The target is an RNase H type-1 domain-containing protein from Trifolieae, the clover tribe, and the sequence may be one domain of a longer protein.

Target sequence: MVDIFTSSFSSNSDGTSVSRLIKWNNDNFSCVILNVDGSCLGSPARAGYGGIIRNDSGFYLSGFSSFIRESFDILLAELYAIYQGLTLAKDLDIDELVCYSDSLLCINLIKSLIVKYHIYVVLIQDIKELISQSNITLCHTFRDGNQCVDFLAKLGASSDADLIIHASPPDDIFDLLKSDSFGTFFLRD

The site is a mixed surface. Greasy and aromatic target residues (L76, Y80, Y117, I119, V121, V122, L163) sit among charged ones: acids E70, D91, D126 and D162, and bases R69 and K116. A binder has to cover the first group without leaving the second unpaired.

The starting design is a 63-residue minibinder that lays two helices across this surface.

Starting design: MSAEERWQARAIRRLQRQIAYARKIMRELSERDPDDPEVRILVRAFAPFYDRLRRRLRRLQAQ

Predicted starting complex, target first:
């Protein structure tokens, strides 16, 4: 078994020299897990985002996808993904969770003091407020560690739909959810 | 209230705050030296974003 994990806090490692293995609950937290992603794709470019909320055993609790009409900026897409995922968790009365994002830039913006004149300051402040209201941990993960959330972000970007709440998993991600739930690891590099 | 109606209400309130902030910043920038490179960079970022935010808000309010 290969236990190589991201640079965050995983204790499950085996020192093979081949590649990193990444999964949706990368650090084996024992609480609700939110995975989010933003996407910018196509010509002309379209932006969207998505996310999935699961309990610590991998059971699907909820998901979302959305198109972004006001920009094709990937940073905005990734910030919206975090914002909407935390808002959805709050609507579901989830008061302890870990949020995984593959955007170090978003994580650093949210954890740092706000720089005067940042174009997305209002959104960043709303995210900080949501984090302060609950027991939320924000962690980085590598992009190819969650195929389900990647699919939902791309669904958002390729659709005309404002926010869609997926109370049940869309059929397209059902097999991906089974793979994630069995602890399947994805090679990086 | 449905999940979609809650999302729309939140989106309207957020857009209004984003618009107010962008307007405030552009007003502050208008009082600074227009030849300052920082001022030029910020106006180029904020002005088009402000316009897109206003269009998005009008669209949501017309629904």
């Amino acid at each position: 078994m290969v236990d190589i994990f991201t640079s965050s806090f995983s204790s499950n490692s085996d020192g093979t020299s081949v590649s990193r293995l990444i999964k949706w609950n990368n650090d084996n937290f024992s609480c609700v897990i939110l995975n989010v992603d933003g996407s910018c794709l196509g010509s002309p470019a379209r932006a969207g985002y998505g996310g999935i909320i699961r309990n610590d055993s991998g059971f699907y609790l909820s998901g979302f996808s959305s198109f972004i009409r006001e920009s094709f900026d990937i940073l905005l897409a990734e910030l919206y993904a975090i914002y909407q995922g935390l808002t959805l968790a709050k609507d579901l009365d989830i008061d302890e969770l870990v949020c995984y994002s593959d955007s170090l830039l978003c994580i650093n913006l949210i954890k740092s003091l706000i720089v005067k004149y940042h174009i997305y300051v209002v959104l960043i402040q709303d995210i900080k407020e949501l984090i302060s209201q609950s027991n939320i941990t924000l962690c980085h993960t590598f992009r190819d560690g969650n195929q389900c959330v990647d699919f939902l972000a791309k669904l958002g970007a390729s659709s005309d739909a404002d926010l869609i709440i997926h109370a049940s998993p869309p059929d397209d991600i059902f097999d991906l959810l089974k793979s994630d739930s069995f602890g399947t690891f994805f090679l990086r590099d | 209230m449905s999940a979609e109606e809650r999302w729309q209400a939140r989106a309207i309130r957020r857009l209004q705050r984003q618009i107010a902030y962008a307007r405030k910043i552009m007003r502050e920038l208008s009082e600074r030296d227009p030849d300052d490179p920082e001022v030029r960079i910020l106006v180029r970022a904020f002005a088009p974003f402000y316009d897109r935010l206003r269009r998005r808000l009008r669209r949501l309010q017309a629904q």

On helix 1, its W7, R10, R14, R17, Q18, Y21 and I25 face the target; on helix 2, L42, F46, F49, R52, R56 and R59 do. R10 pairs with target D91, R17 with D126, and R56 with E70 and D162, though R56 and R59 also sit near the like charge of R69. Structures and outcomes alike are computed, not measured, and the predicted effects on binding could be wrong.

## Trial 1: A22T and F46Q

Trial 1 makes two substitutions in the starting design, A22T on helix 1 and F46Q on helix 2. The pair ranks lower than the running best, which stays as it was. Position 22 has no steady target contact before or after. F46 lies against target Y117 and I119; Q46 instead hydrogen-bonds to the backbone of Y117. Nearby, binder E28 gains a salt bridge with K116, and Y21 and I25 also reach K116. A likely reason for the loss is that a polar side chain replaces aromatic surface over a greasy patch, though the pair is not separated.

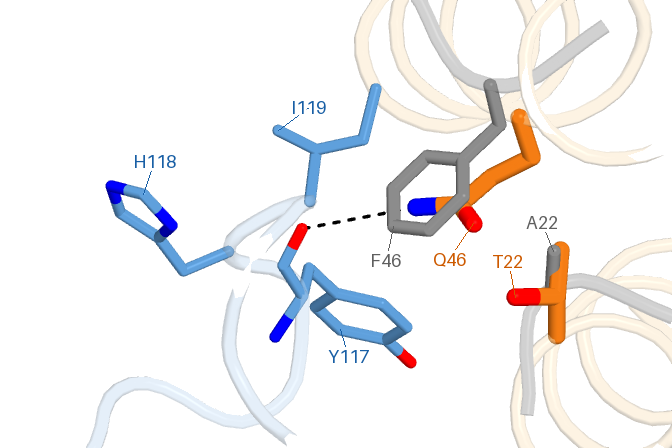
F46Q and A22T, with the old side chains in gray, the new ones in orange and target residues Y117, H118 and I119 in blue. Here and below, any dashes link polar atoms that lie close in one sampled model; the discussion ignores those that don't recur across predictions.

## Trial 2: R10H and E38I

This trial combines R10H on helix 1 with E38I on helix 2, again in the starting design. The double variant is predicted to destabilize the complex by a large margin, so it is not carried forward. R10 rests on target T87 and forms a salt bridge with D91, whereas H10 holds no steady contact. E38 has only a marginal touch on Y117, and I38 has none. The binder's R14 and R52 also lose packing against Y80 and E70. Histidine is shorter than arginine and often uncharged, which may leave D91 unpaired; E38I could contribute too.

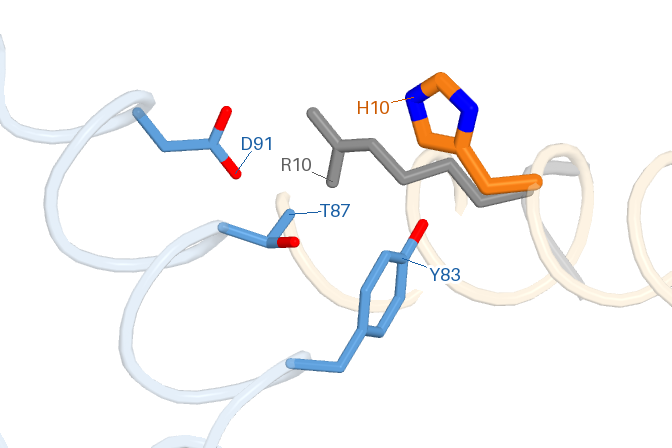
R10H beside target residues Y83, T87 and D91.

## Trial 3: A3L and I25F

Two helix 1 substitutions, A3L and I25F, go into the starting design. Predicted binding is far weaker, and the running best is unchanged. L3 gains a contact with target D91, where A3 had none. F25 still lies against Y117, as I25 did, but the binder's L42 on helix 2 loses its own contact with that tyrosine. The added bulk of phenylalanine may disturb how the two helices share Y117. These contacts alone hardly account for so large a drop, and the two substitutions cannot be told apart.

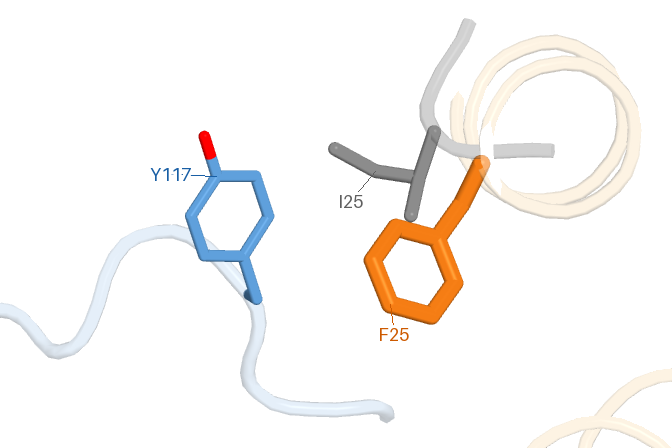
I25F beside target residue Y117.

## Trial 4: R10W and R59N

Here the starting design receives R10W on helix 1 and R59N near the end of helix 2. The result ranks lower than the running best and is set aside. W10 gives up R10's contact with T87 and its salt bridge with D91, keeping just a faint touch on Y83. N59 has no steady contact, while R59 lay along target R69 despite their like charges. R14 gains a hydrogen bond to Y80, and F49 reaches L76. Tryptophan brings size but no charge to answer D91, a plausible reason for the loss, though R59N may share in it.

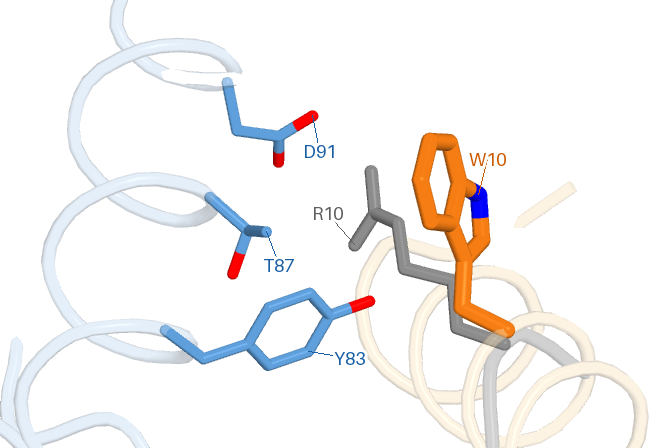
R10W beside target residues Y83, T87 and D91.

## Trial 5: R52G

Trial 5 makes one substitution in the starting design, R52G, in the middle of helix 2. It ranks about level with the running best, which is kept. R52 lies against target E70 and hydrogen-bonds to its backbone; G52, with no side chain to offer, only grazes E70. Elsewhere, binder A3 gains contact with I165 and R59 forms a salt bridge with D162. Those gains may offset what is lost, which suggests that the arginine's contribution here is modest.

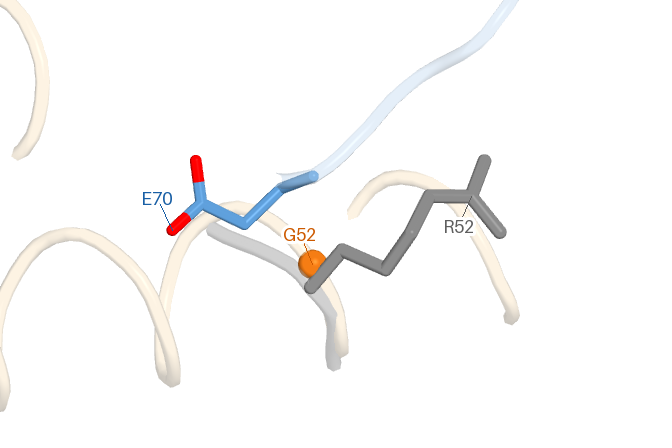
R52G beside target residue E70.

## Trial 6: R10A and F46V

R10A on helix 1 and F46V on helix 2 are made together in the starting design. The pair is computed to be strongly unfavorable, and the running best stands. A10 makes no steady contact, so both the touch on T87 and the salt bridge with D91 disappear. V46 keeps only a slight touch on I119 and leaves Y117, which also loses L42. A new hydrogen bond from E28 to Y117 does not rescue the prediction. Both side chains become much smaller, so lost contact surface is a reasonable explanation, but the shares of the two substitutions are unknown.

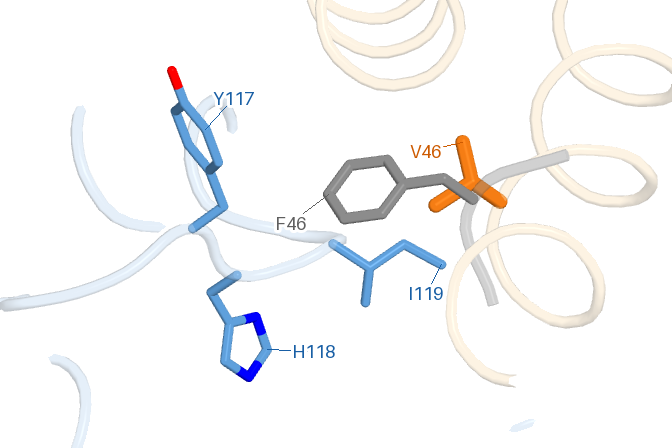
F46V beside target residues Y117, H118 and I119.

## Trial 7: Q18H and R56Q

The starting design now takes Q18H on helix 1 and R56Q on helix 2. Its rank is essentially unchanged, and the running best is retained. H18 rests on target V122 just as Q18 did. R56 has salt bridges with E70 and D162 but sits close to like-charged R69; Q56 keeps only packing against E70. Binder R59 picks up a salt bridge with D162, while R14 loses Y80. R59 may cover part of the charge pairing that R56 gives up, making the exchange nearly neutral.

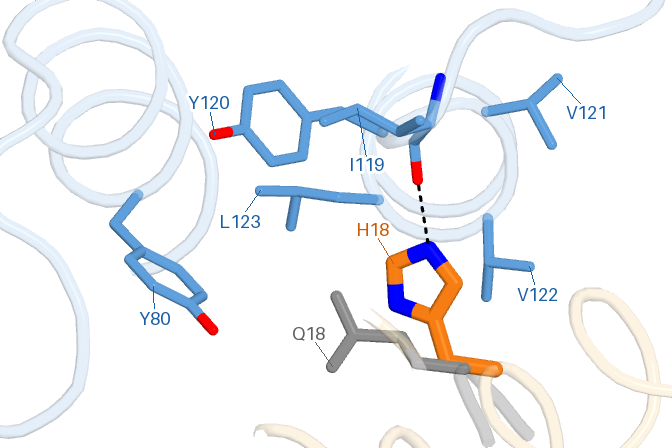
Q18H beside target residues Y80, I119, Y120, V121, V122 and L123.

## Trial 8: F49Y and R56Q

F49Y and R56Q, both on helix 2, are introduced into the starting design. The double variant ranks higher and becomes the new running best. Y49 keeps F49's contacts with target I119 and Y120. Q56 only brushes E70, giving up the salt bridges of R56 along with its like-charge approach to R69, and R59 now pairs with D162. Tyrosine preserves the aromatic ring while adding a polar group, which may suit this partly polar surface. Even so, the contacts do not show which substitution matters, or whether both do.

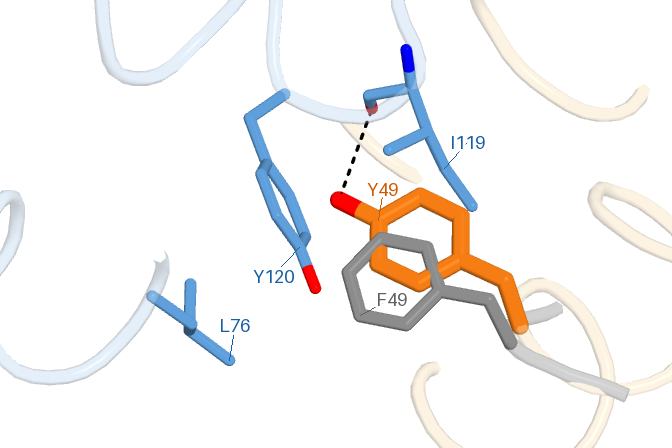
F49Y beside target residues L76, I119 and Y120.

## Trial 9: Y21R

From here the running best carries F49Y and R56Q. Trial 9 adds Y21R, in the middle of helix 1, and predicted binding becomes far weaker, so the substitution is dropped. Y21 lies against target V121 and V122 and hydrogen-bonds to the backbone of H118. R21 keeps V122, adds Q125, and forms salt bridges with D126 and E129, but the whole binder shifts on the target. R6 loses its salt bridge with D91, and W7 and R10 change partners. Replacing an aromatic ring with a charged chain probably removes an anchor that the new salt bridges do not replace.

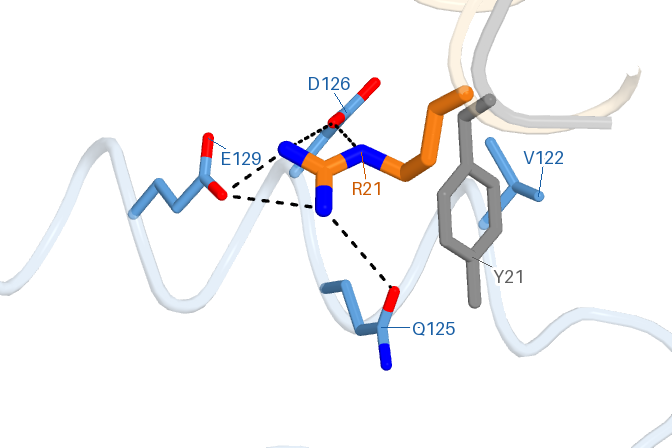
Y21R beside target residues V122, Q125, D126 and E129, with the old binder laid onto the new pose.

## Trial 10: W7F

A single substitution near the start of helix 1, W7F, is made in the running best. It ranks lower, and the running best does not change. W7 rests on target D162 and L163; F7 keeps L163 but loses D162. R14 gains contact with Y83 in the same model. Phenylalanine is aromatic but smaller than tryptophan, so reduced coverage at this edge of the site is the likely cause.

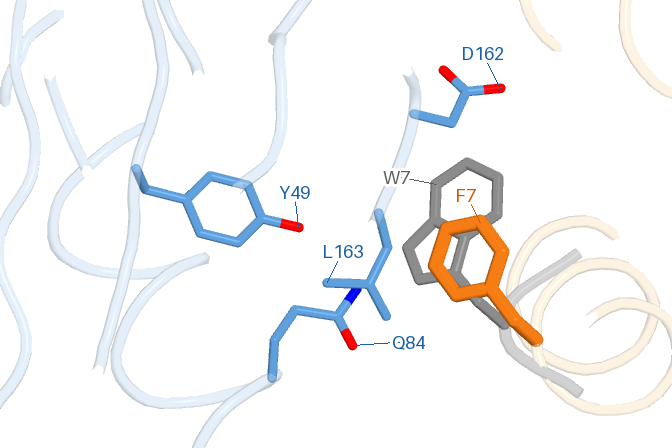
W7F beside target residues Y49, Q84, D162 and L163.

## Trial 11: R52K

Trial 11 returns to position 52 on helix 2, placing R52K in the running best. The rank stays about the same, and the substitution is not adopted. R52 contacts target E70 and hydrogen-bonds to its backbone. K52 still lies against E70, adds F72, and moves the hydrogen bond to the backbone of S71; binder Y49 also touches F72. Since the positive charge is preserved and one set of modest contacts replaces another, a level result is unsurprising.

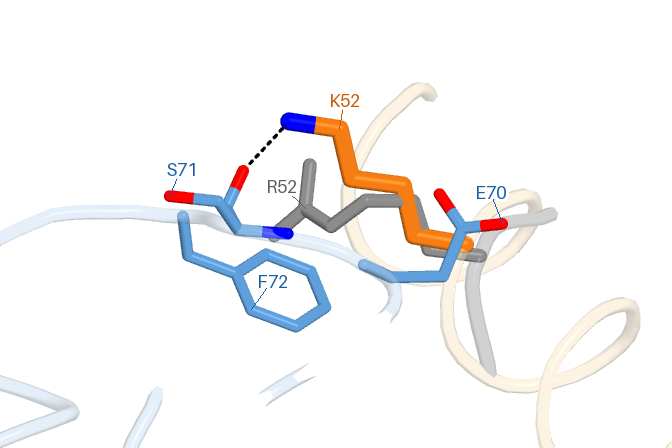
R52K beside target residues E70, S71 and F72.

## Trial 12: R17A and R59I

The running best receives R17A on helix 1 and R59I on helix 2. Together they are predicted to destabilize the complex, and neither is kept. A17 loses R17's salt bridge with D126 and nearly all its contact with V122. I59 still touches R69 but cannot keep the salt bridge with D162. R6 also lets go of D91, while W7 trades D162 for Q84, T87 and L88. Removing two positive charges from an acid-rich site is a sensible explanation, although the trial cannot say which one matters more.

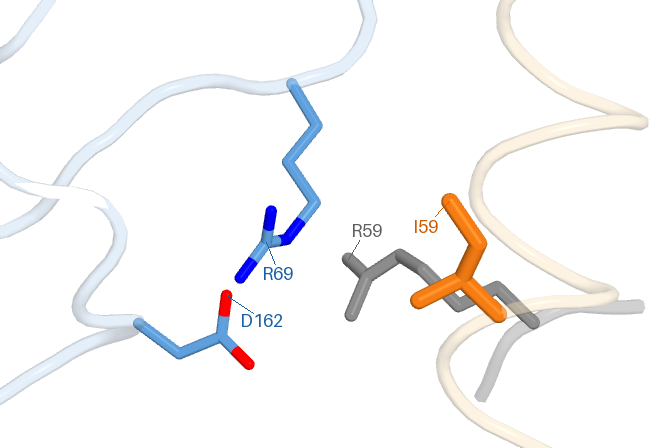
R59I beside target residues R69 and D162.

## Trial 13: L60Y

L60Y, near the end of helix 2, is tried alone in the running best. The variant ranks lower, leaving the running best in place. L60 scarcely meets target D162, whereas Y60 lies against it. At the same time W7 loses D162 and gains Q84, and R14 gains Y83. The larger side chain may compete with W7 for the same spot, so that a local gain disturbs a neighbor; the contacts do not settle the point.

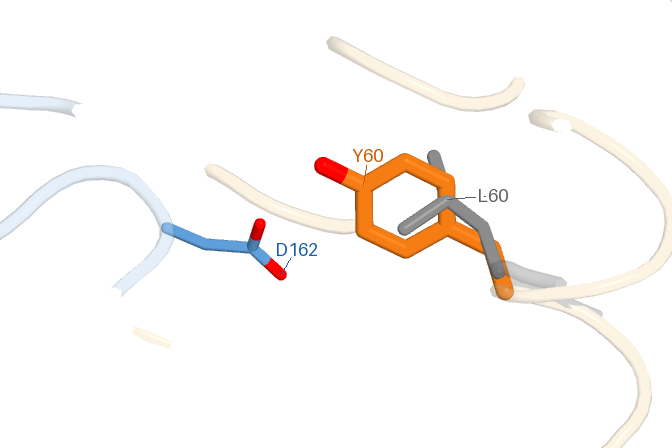
L60Y beside target residue D162.

## Trial 14: R10Q and Y21R

R10Q and Y21R, both on helix 1, are combined in the running best. Predicted binding falls sharply, and the running best stays. R10 normally pairs with target D91 and touches T87, while Y21 covers V121 and V122. The variant's placement on the target is too uncertain to read any new contacts from it. Y21R was also strongly unfavorable by itself in trial 9, so it may account for much of the drop; the part played by R10Q, which removes a charge facing D91, stays open.

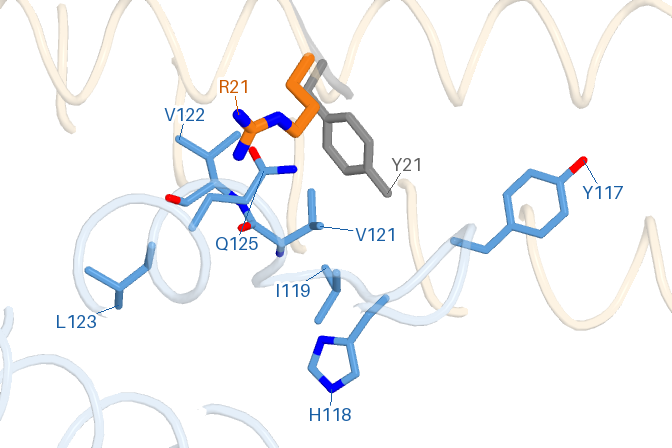
Y21R, laid onto the earlier design's pose, beside target residues Y117, H118, I119, V121, V122, L123 and Q125.

## Trial 15: R52W

Position 52 on helix 2 changes once more, with R52W made alone in the running best. This substitution is predicted to stabilize the complex and gives a new running best. In place of R52's contact with target E70 and its backbone, W52 lies against I68, E70, S71 and L76, and its side chain hydrogen-bonds to the backbone of R69 and E70. Y21 shifts its hydrogen bond from the backbone of H118 to that of K116, which I25 also touches. The large aromatic surface of tryptophan, with its one polar group, probably suits this mix of greasy and polar neighbors.

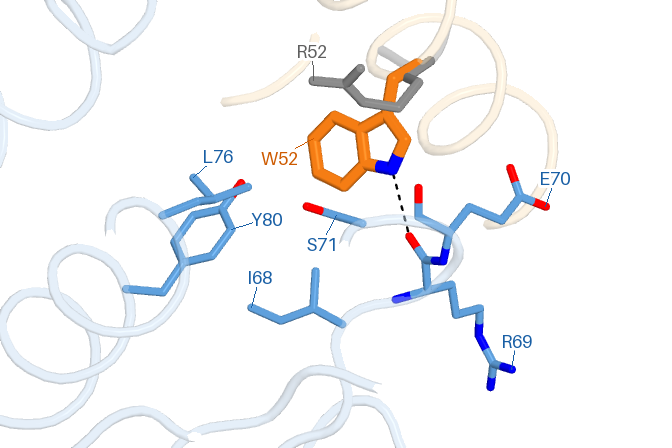
R52W beside target residues I68, R69, E70, S71, L76 and Y80.

## Trial 16: E4K

The running best now holds F49Y, R56Q and R52W. E4K, at the start of helix 1, is tested in it and makes no clear difference to the rank, so the running best is kept. E4 has only a marginal touch on target L163, I164 and I165, and K4 has no steady contact. Reversing a charge here probably matters little because the side chain has no charged partner on the target in either version.

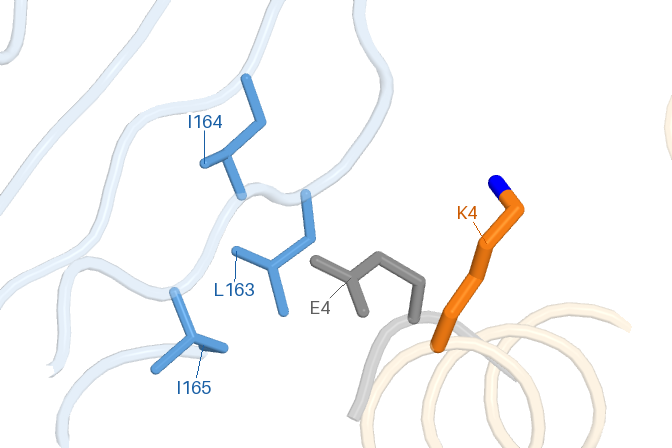
E4K beside target residues L163, I164 and I165.

## Trial 17: R59Y

R59Y, toward the end of helix 2, is made alone in the running best. Its predicted binding is about equal, and the substitution is not carried forward. R59 has a salt bridge with target D162 but lies along like-charged R69. Y59 loses the salt bridge, still lies against R69, and now hydrogen-bonds to it. Giving up one favorable charge pair while relieving a like-charge contact may leave the balance nearly even.

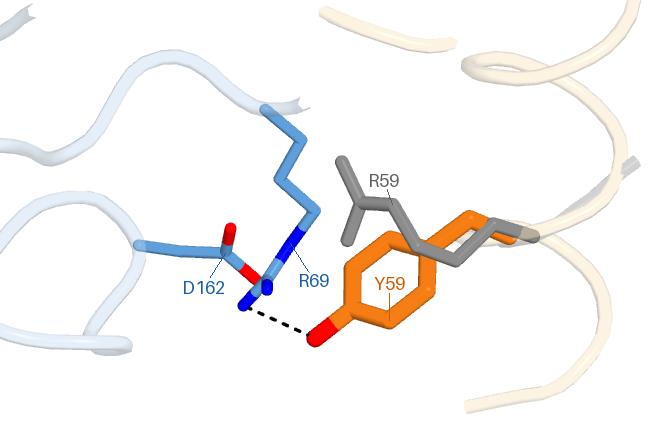
R59Y beside target residues R69 and D162.

## Trial 18: A45G and F46L

Neighboring helix 2 substitutions, A45G and F46L, are made together in the running best. The pair ranks lower and is not adopted. Position 45 only skims target I119 with either residue. F46 lies against Y117 and I119, but L46 holds neither steadily. R32 loses its hydrogen bond to Y117, while L29 gains contact with that tyrosine. Leucine is greasy but lacks the aromatic ring, which may be what Y117 and I119 miss; glycine, which loosens helices, could also contribute.

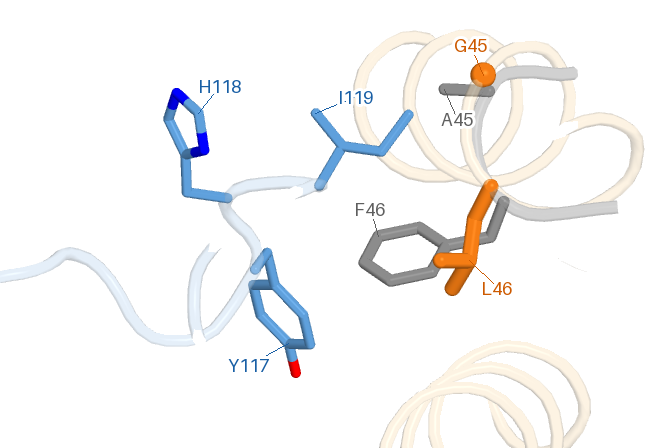
F46L and A45G beside target residues Y117, H118 and I119.

## The overall best design

The overall best is the running best from trial 15: the starting design with F49Y, R52W and R56Q. It is predicted to bind far more strongly than the start, and its modelled interface is confident.

Sequence of the overall best design: MSAEERWQARAIRRLQRQIAYARKIMRELSERDPDDPEVRILVRAFAPYYDWLRRQLRRLQAQ

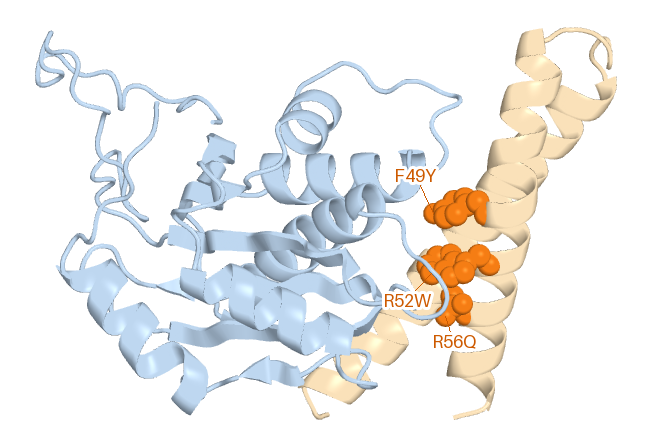
The whole complex, with the target in pale blue, the binder in pale orange, and the side chains that differ from the starting design as orange spheres.

## What this target wants from a binder

The predictions favor large aromatic side chains over the greasy patches. Position 52 gives the clearest lesson: arginine, lysine and glycine rank about alike, while tryptophan ranks higher as it spreads over I68, E70, S71 and L76. Position 21 favors tyrosine against V121 and V122, and arginine there is strongly unfavorable. At position 7, tryptophan is preferred to phenylalanine. Position 46 appears to need phenylalanine against Y117 and I119, since glutamine, valine and leucine all appear in losing pairs, though never alone. Tyrosine at 49 belongs to a winning pair, so its own value is likely but unproven.

Positive charge seems to belong opposite the acids. R10 faces D91, and its replacement by histidine, tryptophan, alanine or glutamine always coincides with a lower rank, each time alongside another substitution. R17 facing D126 is probably worth keeping too, on the evidence of one losing pair. Not every arginine is essential: R56Q appears in one neutral pair and one winning pair, and R59Y alone is neutral, perhaps because both positions lie near R69.

What to avoid is putting charge in place of Y21, trimming W7, or adding bulk at position 60, where tyrosine ranks lower. Extra bulk at positions 3 and 25 also calls for caution, as the two were enlarged together with a poor result. Position 4 looks free to vary. New contacts are not enough by themselves: several lower-ranked variants gain some while disturbing the aromatic and charged anchors that the predictions favor.